# Point mutations in a minibinder designed against UPF0235 protein UV02_C0005G0003

The target was UPF0235 protein UV02_C0005G0003 from Candidatus Kuenenbacteria, or possibly one domain of it: MIIKAKVTPKAKVNKVTQLDDTHFEIHTMAAPDKGKANDAMIKLLAKHLGLSPSSFNIIKGATSRHKLVRIK

The starting design was a minibinder of 89 residues: SIKKIAKKIKKVLKKLIPESHLQEFAKELALDLIKDIEDEMDAMSREKLELLVDVIVQSVNTYTKKAPESEDIKELRKLAKELRKEANQ

Predicted complex (target, then binder):
Amino acid sequence: MIIKAKVTPKAKVNKVTQLDDTHFEIHTMAAPDKGKANDAMIKLLAKHLGLSPSSFNIIKGATSRHKLVRIK
Amino acid sequence: SIKKIAKKIKKVLKKLIPESHLQEFAKELALDLIKDIEDEMDAMSREKLELLVDVIVQSVNTYTKKAPESEDIKELRKLAKELRKEANQ
């Protein structure tokens, strides 16, 4: 399953907004460094979907605000 | 060619003003992936190319699903079908 995630780093709050079955906007307080924002995104998605963080793999856009994420 | 069809989709998408957050997301994602195809297609694995094409087509369909009918929306749907067909060849 592939989902589309738009990440906004350095937000005032950590928030997940699900726009439809496969489109998610993620606001994170984490710094824009791709490693930090990506880790924060995965943790927020995992919590929102009730899945383990290990279920998620970023397959495209590790350095982009728009990311393609595979769920195992 | 995949690049030629993708460029046509880019041209039409750039003319459109999204009316929702979902449409804005879909437009921006499609344009981002089209740029990757334009820049990197020759170095891209077949699997990655097919993935990007699939997501571009899905993004166009997401955009057009609730958009008011227009010549540009009709053209986008046509181009998305053409892109999918070209990628499967």
């Amino acid at each position: 399953m592939i989902i589309k995630a738009k990440v906004t780093p350095k937000a005032k709050v950590n928030k997940v907004t699900q726009l439809d079955d496969t489109h998610f906007e993620i606001h994170t307080m984490a710094a824009p460094d791709k490693g930090k924002a990506n880790d924060a995104m995965i943790k927020l998605l995992a919590k929102h979907l009730g899945l383990s963080p290990s279920s998620f793999n970023i397959i495209k856009g590790a350095t982009s605000r728009h990311k393609l994420v595979r769920i195992k | 060619s995949i690049k030629k069809i993708a460029k046509k989709i880019k041209k039409v998408l750039k003319k459109l003003i999204p009316e929702s957050h979902l449409q804005e997301f879909a437009k921006e994602l499609a344009l981002d992936l089209i740029k990757d195809i334009e820049d990197e297609m020759d170095a891209m694995s077949r699997e990655k190319l097919e993935l990007l094409v699939d997501v571009i087509v899905q993004s166009v369909n997401t955009y057009t699903k609730k958009a008011p009918e227009s010549e540009d929306i009709k053209e986008l749907r046509k181009l998305a079908k053409e892109l999918r067909k070209e990628a499967n060849q």

The site lay mainly on the target's β-strands. It combined hydrophobic residues (Leu19, Ile59, Leu68) with lysines (Lys4, Lys6, Lys60) and histidines (His23, His66), and the binder faced it with its second and third helices. At each step, a mutation was made in the best design so far, the incumbent, and the variant was compared with it. All structures, and all judgements of whether binding rose, fell or held, came from computation rather than measurement.

## Step 1: p.Thr62Leu

The binder was changed by p.Thr62Leu, and the predicted consequence for binding was severe impairment. Thr62, in the third helix, had rested against target His23, whereas the variant could not be placed reliably on the target. Leucine is longer and lacks the hydroxyl group, so it may have crowded a spot that accommodated threonine. The starting design was retained.

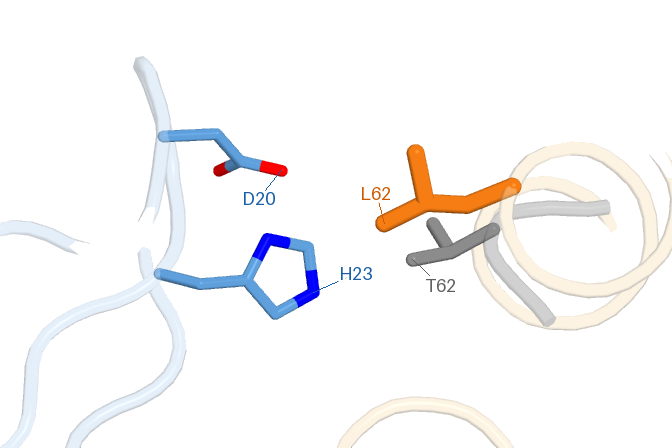
The p.Thr62Leu mutation beside target Asp20 and His23, with the old side chain gray, the new one orange and target residues blue, as in all close-ups. Here and below, any dashes link polar atoms that lie close in one sampled model; the text counts only contacts that most of the models share.

## Step 2: p.Asp32Asn

With p.Asp32Asn, the binder was predicted to rank far below the incumbent. Asp32, in the second helix, had only grazed target Ser64 and His66, yet its replacement left no dependable model of the complex. Asparagine keeps the size of aspartate but removes a negative charge, which may have mattered near a lysine-rich surface. The faint original contacts did not account for so large an effect.

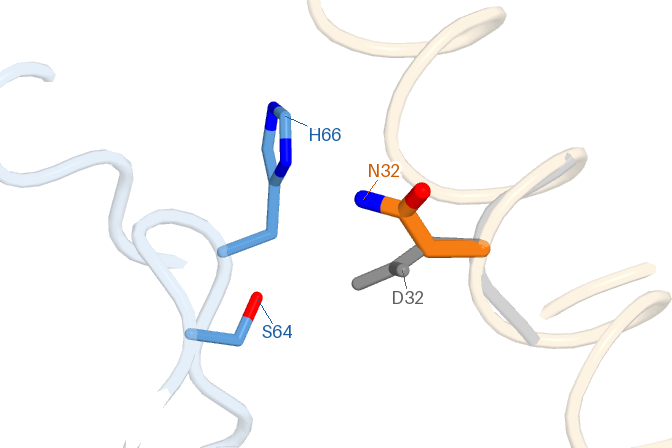
The p.Asp32Asn variant overlaid on the earlier pose, with target Ser64 and His66.

## Step 3: p.Ser20Ile

Of the incumbent and the p.Ser20Ile variant, the incumbent was by far the better predicted binder. Binder Ser20 lay in the loop before the second helix and had no consistent contact with the target, so contacts could not explain why the variant's position became uncertain. Serine often caps the start of a helix, and isoleucine, which cannot, may have disturbed the binder's own structure.

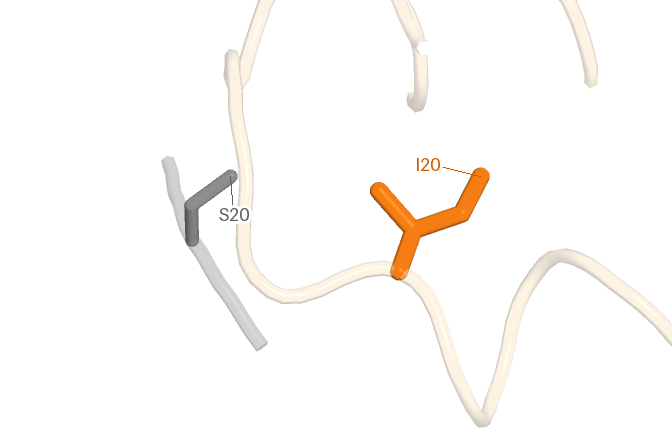
The p.Ser20Ile variant overlaid on the earlier pose, with no target residue near enough to be drawn.

## Step 4: p.Phe25Leu

The mutation p.Phe25Leu brought a steep fall in predicted binding. Binder Phe25 projected from the second helix into the heart of the site, meeting target Lys4, Ala5, Lys6, Leu19, His23, Glu25 and His66. With leucine, no convincing arrangement of the complex emerged. A smaller, branched side chain presumably could not cover the surface reached by the flat aromatic ring.

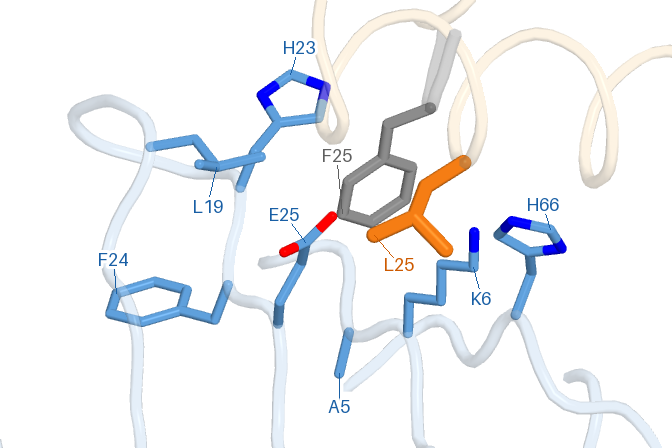
The p.Phe25Leu variant overlaid on the earlier pose, with target residues including Lys6, Leu19, His23 and His66.

## Step 5: p.Phe25Trp

Carrying p.Phe25Trp, the binder likely ranked well beneath the incumbent. Tryptophan preserved aromatic character at the same central position, but this variant also lacked a reliable placement. Since both a smaller and a larger hydrophobic residue fared badly, the space bounded by target Lys4, Lys6, Leu19, His23 and His66 appeared to select for the size and shape of phenylalanine.

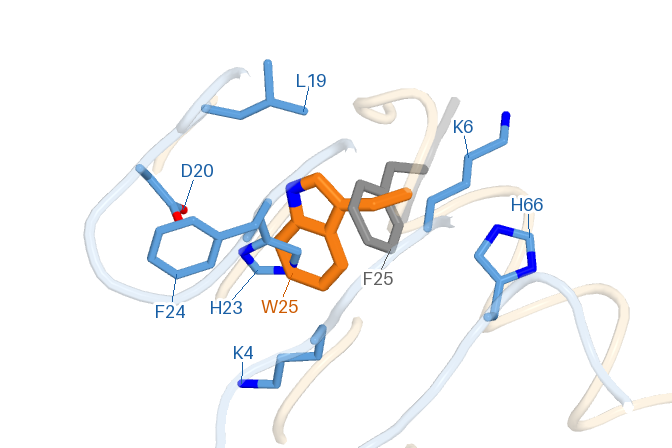
The p.Phe25Trp variant overlaid on the earlier pose, with target residues including Lys4, Lys6, His23 and His66.

## Step 6: p.Leu51Gln

Between the incumbent and p.Leu51Gln, the prediction strongly favored the incumbent. Leu51, in the third helix, had made a hydrophobic contact with target Ile59, and with glutamine the binding mode was unresolved. An amide gains little from an isoleucine neighbor and is costly to withdraw from water, which suggested that this position needed a nonpolar side chain.

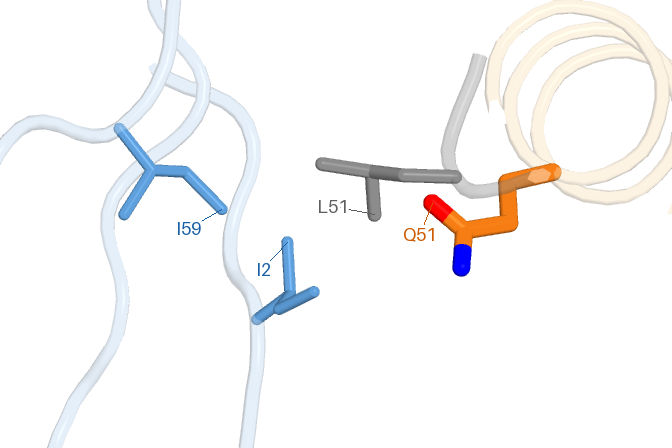
The p.Leu51Gln variant overlaid on the earlier pose, with target Ile2 and Ile59.

## Step 7: p.Asp32Glu

The binder was altered by p.Asp32Glu, and a large loss of predicted binding followed. Glutamate kept the negative charge and extended it by one methylene group, but the marginal contacts with target Ser64 and His66 gave way to a complex that could not be modelled with confidence. Charge alone was thus insufficient in this background, for reasons the contacts did not reveal. The starting design remained the incumbent.

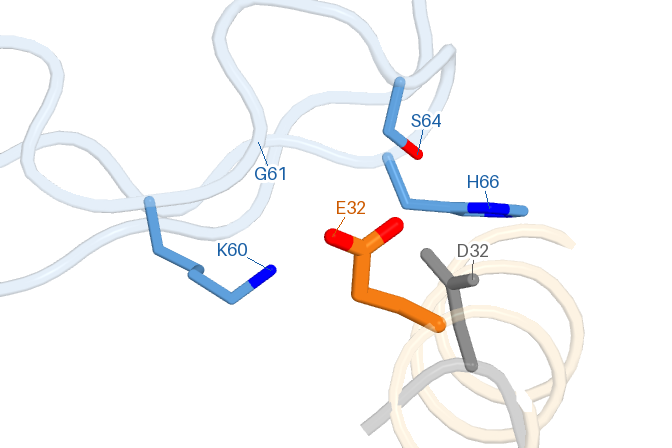
The p.Asp32Glu variant overlaid on the earlier pose, with target Lys60, Gly61, Ser64 and His66.

## Step 8: p.His21Pro

With p.His21Pro, the binder was predicted to rank above the incumbent. His21, at the start of the second helix, had merely brushed target Leu19 and Glu25, whereas proline settled against Leu19. Elsewhere, binder Lys48 lost its contact with target Lys60. Proline is well suited to the first turn of a helix, and its compact nonpolar ring may have both steadied the backbone and complemented the leucine. This variant became the incumbent.

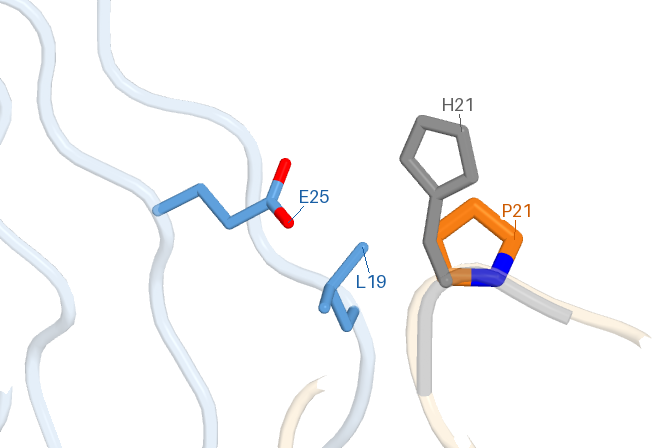
The p.His21Pro mutation beside target Leu19 and Glu25.

## Step 9: p.Glu28His

Of the new incumbent and its p.Glu28His variant, the incumbent was expected to bind much better. Glu28, in the second helix, had formed a salt bridge with target Lys6 while lying against target His66. The histidine variant had no well-defined position on the target. A largely neutral imidazole cannot replace a carboxylate in an ion pair, so loss of the bridge was a plausible cause.

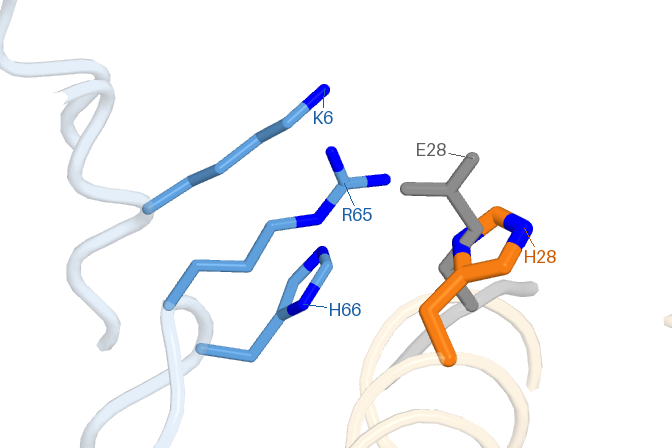
The p.Glu28His mutation beside target Lys6, Arg65 and His66.

## Step 10: p.Leu29Asp

Introducing p.Leu29Asp sharply impaired predicted binding. Leu29, in the second helix, had touched target Lys4 and His66, whereas aspartate retained only the Lys4 contact and formed no salt bridge. Binder Phe25 gained a contact with target Phe24, but binder Pro21 parted from target Leu19. Despite the nearby positive charge, this position seemed to call for hydrophobic bulk, probably because it met the hydrocarbon stem of the lysine.

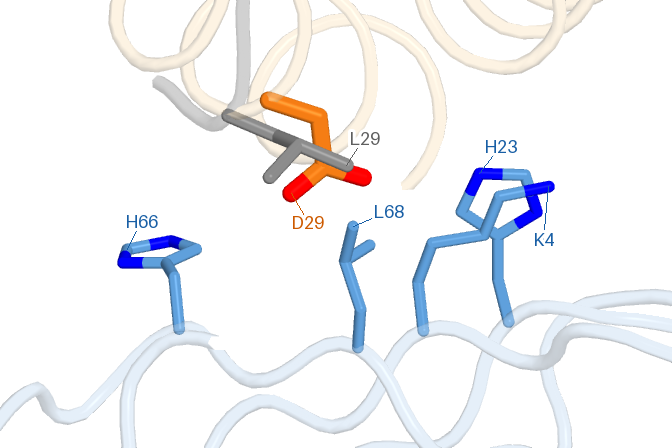
The p.Leu29Asp mutation beside target Lys4, His23, His66 and Leu68.

## Step 11: p.Leu33Tyr

The p.Leu33Tyr variant likely stood far below the incumbent as a binder. Leu33, in the second helix, had lain along target Lys60. Tyrosine instead contacted target Leu68 and hydrogen-bonded to the backbone of target His66. Binder Leu51 shifted from target Ile59 to Leu68, binder Glu28 no longer nestled against His66, and binder Lys48 came up against the like-charged target Lys60. The larger ring apparently rearranged the interface at a cost that its new hydrogen bond did not repay.

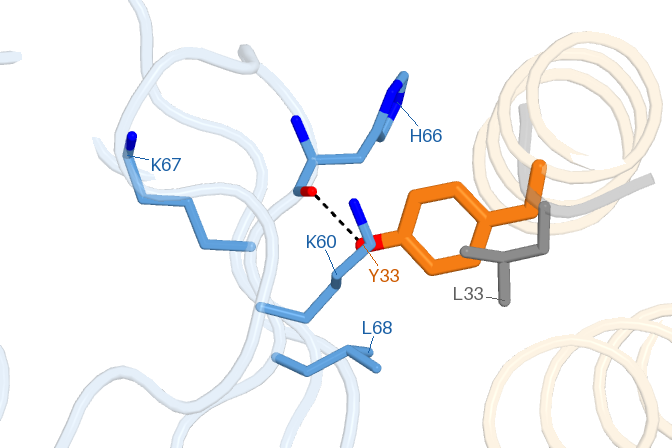
The p.Leu33Tyr mutation beside target Lys60, His66, Lys67 and Leu68.

## Step 12: p.Pro21Lys

Compared with the p.Pro21Lys variant, the incumbent was much the stronger predicted binder. Proline had supplied a contact with target Leu19, and without it the complex could not be modelled dependably. Lysine might in principle have paired with target Glu25, but its long, flexible chain probably offered neither the compact surface nor the backbone restraint of proline.

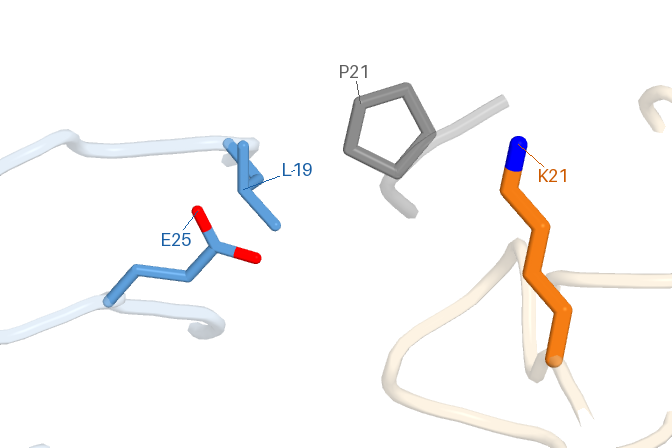
The p.Pro21Lys variant overlaid on the earlier pose, with target Leu19 and Glu25.

## Step 13: p.Asp32Glu

The binder, now containing Pro21, was changed by p.Asp32Glu, and the predicted result was enhanced binding. In this incumbent, Asp32 had hydrogen-bonded to target His66, and the longer glutamate bonded to both His66 and Ser64, in a target loop. Binder Leu29 and Leu51 each gained contact with target Leu68, while binder Phe25 lost contact with target Glu25.

The same mutation had been highly unfavorable in step 7, and the two backgrounds differed only at position 21. Proline may have seated the second helix so that the extra reach of glutamate became useful. The p.His21Pro/p.Asp32Glu design became the incumbent.

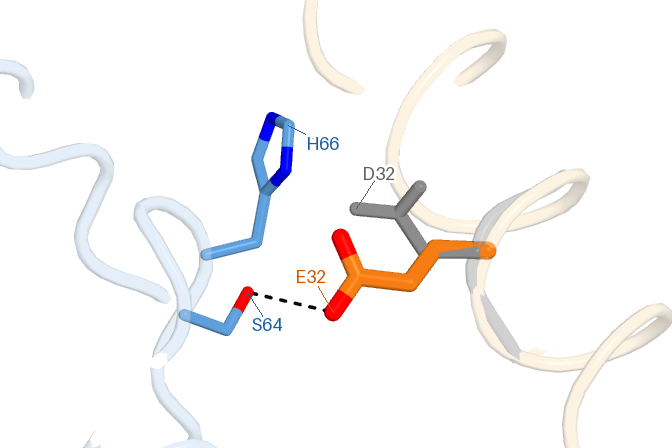
The p.Asp32Glu mutation beside target Ser64 and His66.

## Step 14: p.Pro21Phe

With p.Pro21Phe, the binder fell far behind the incumbent in the predicted ranking. The ring that had rested on target Leu19 was exchanged for a much larger one, and no trustworthy binding mode was found. Hydrophobicity alone therefore seemed inadequate here, leaving the small size or rigid backbone of proline as likelier explanations of its value.

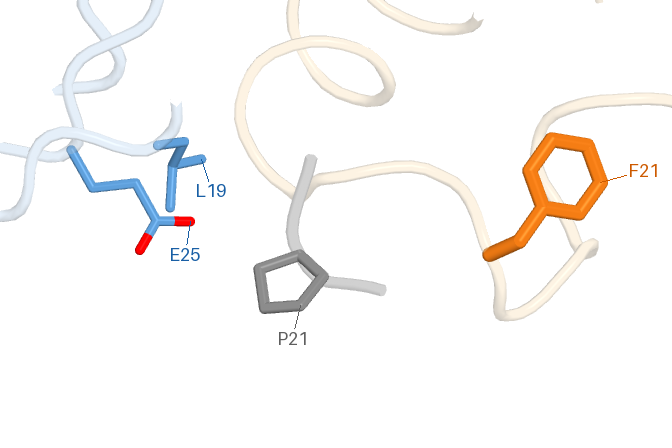
The p.Pro21Phe variant overlaid on the earlier pose, with target Leu19 and Glu25.

## Step 15: p.Pro21Glu

Of the incumbent and p.Pro21Glu, the incumbent was the better predicted binder by a wide margin. Glutamate gave up the contact with target Leu19 and placed a negative charge close to target Glu25. Binder Leu29 also lost target His66, and binder Leu51 lost target Leu68. Repulsion may have contributed, but because lysine and phenylalanine had also fared badly, removal of proline was the more general explanation.

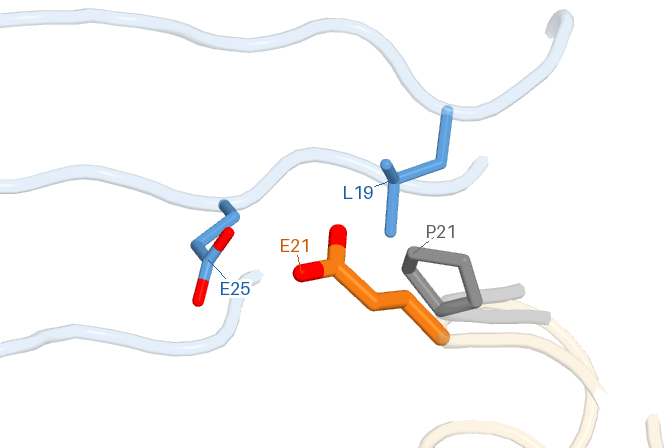
The p.Pro21Glu mutation beside target Leu19 and Glu25.

## Step 16: p.Thr62Tyr

The mutation p.Thr62Tyr led to a major decline in predicted binding. Tyrosine kept threonine's contact with target His23 and also lay against target Asp20, to which it hydrogen-bonded. However, binder Leu22 lost its own contact with Asp20, binder Pro21 left target Leu19, and binder Leu51 left target Leu68. The bulky ring seemed to have gained local interactions by displacing the surrounding interface.

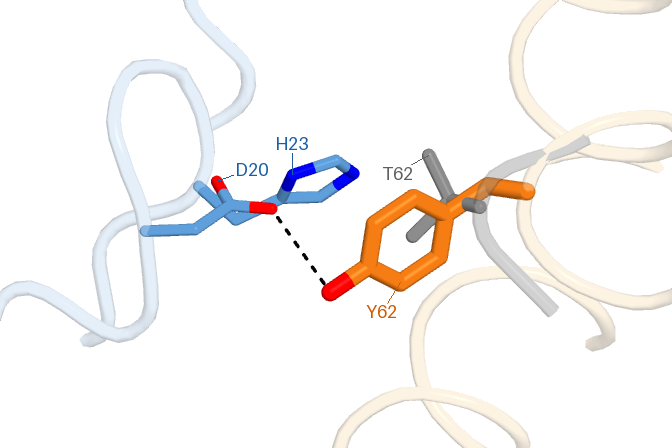
The p.Thr62Tyr mutation beside target Asp20 and His23.

## Step 17: p.Thr62Leu

With p.Thr62Leu in the p.His21Pro/p.Asp32Glu background, the binder likely ranked far below the incumbent. As in step 1, replacing the threonine beside target His23 left the pose uncertain. Together with the tyrosine result, this suggested that position 62 had little room for a larger side chain.

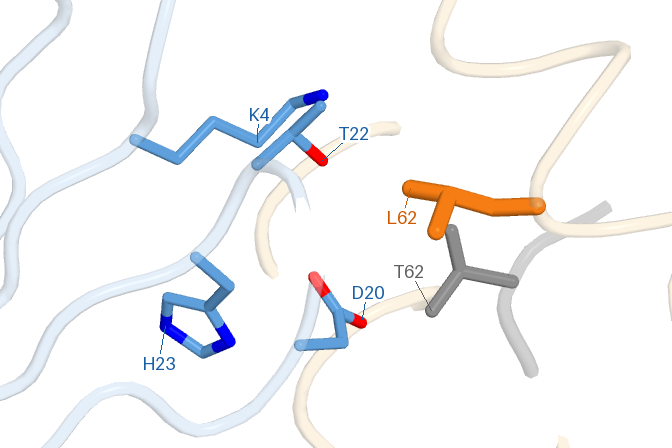
The p.Thr62Leu mutation beside target Lys4, Asp20, Thr22 and His23.

## Step 18: p.Leu52Glu

Of the incumbent and the p.Leu52Glu variant, neither was clearly the better predicted binder. Leu52, in the third helix, had leaned on target Lys60, and glutamate preserved that contact while adding a salt bridge. However, binder Lys48 approached the positive charge of Lys60, and binder Leu29 lost contact with target His66. Gains and losses may have cancelled, and the incumbent was kept.

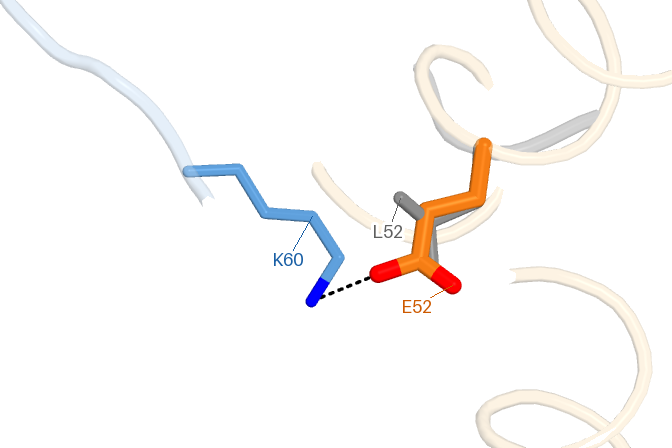
The p.Leu52Glu mutation beside target Lys60.

## The p.His21Pro/p.Asp32Glu design

The best design overall carried p.His21Pro/p.Asp32Glu. It was predicted to bind far better than the starting design, and its interface was modelled with confidence.

Its sequence was: SIKKIAKKIKKVLKKLIPESPLQEFAKELALELIKDIEDEMDAMSREKLELLVDVIVQSVNTYTKKAPESEDIKELRKLAKELRKEANQ

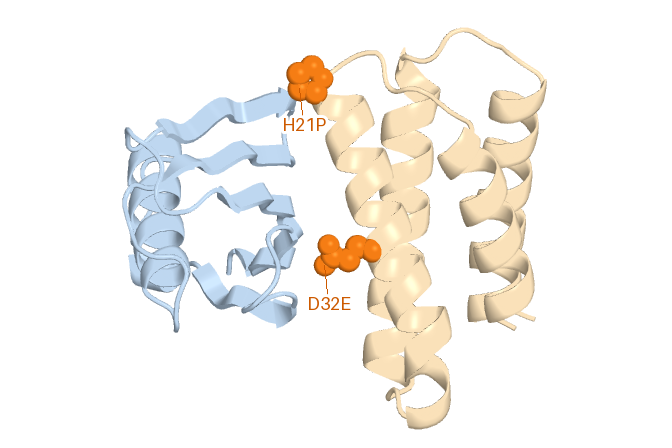
The whole final complex, with the target pale blue, the binder pale orange and the side chains that differ from the start shown as orange spheres.

## What the predictions favored at this site

The predictions favored a closely fitted hydrophobic center on the binder's second helix. Position 25 called for phenylalanine, set among target Lys4, Ala5, Lys6, Leu19, His23 and His66. Leucine was preferred to aspartate at position 29, against target Lys4, His66 and Leu68, and to tyrosine at position 33, beside target Lys60. Proline, resting on target Leu19, outperformed every alternative tested at position 21, and serine was preferred to isoleucine just before it.

Around this center, the favored acidic residues had specific partners. Binder Glu28 paired with target Lys6, and binder Glu32 hydrogen-bonded to target Ser64 and His66, although glutamate was advantageous there only with Pro21 in place. On the third helix, the predictions favored nonpolar Leu51 against target Ile59 and Leu68, and the small Thr62 beside target His23, while position 52 accepted either leucine or glutamate. Binder Leu22, Asp36, Val55 and Gln58 also contacted the target but were never varied, so their requirements remained unknown.

The predictions disfavored larger side chains at positions 25, 33 and 62, a smaller one at 25, polar replacements for Leu29 and Leu51, and loss of the negative charge at 28 or, in the starting background, at 32. An added hydrogen bond or salt bridge gave no predicted advantage in the variants where it came with the loss of several established contacts or with like charges drawing together.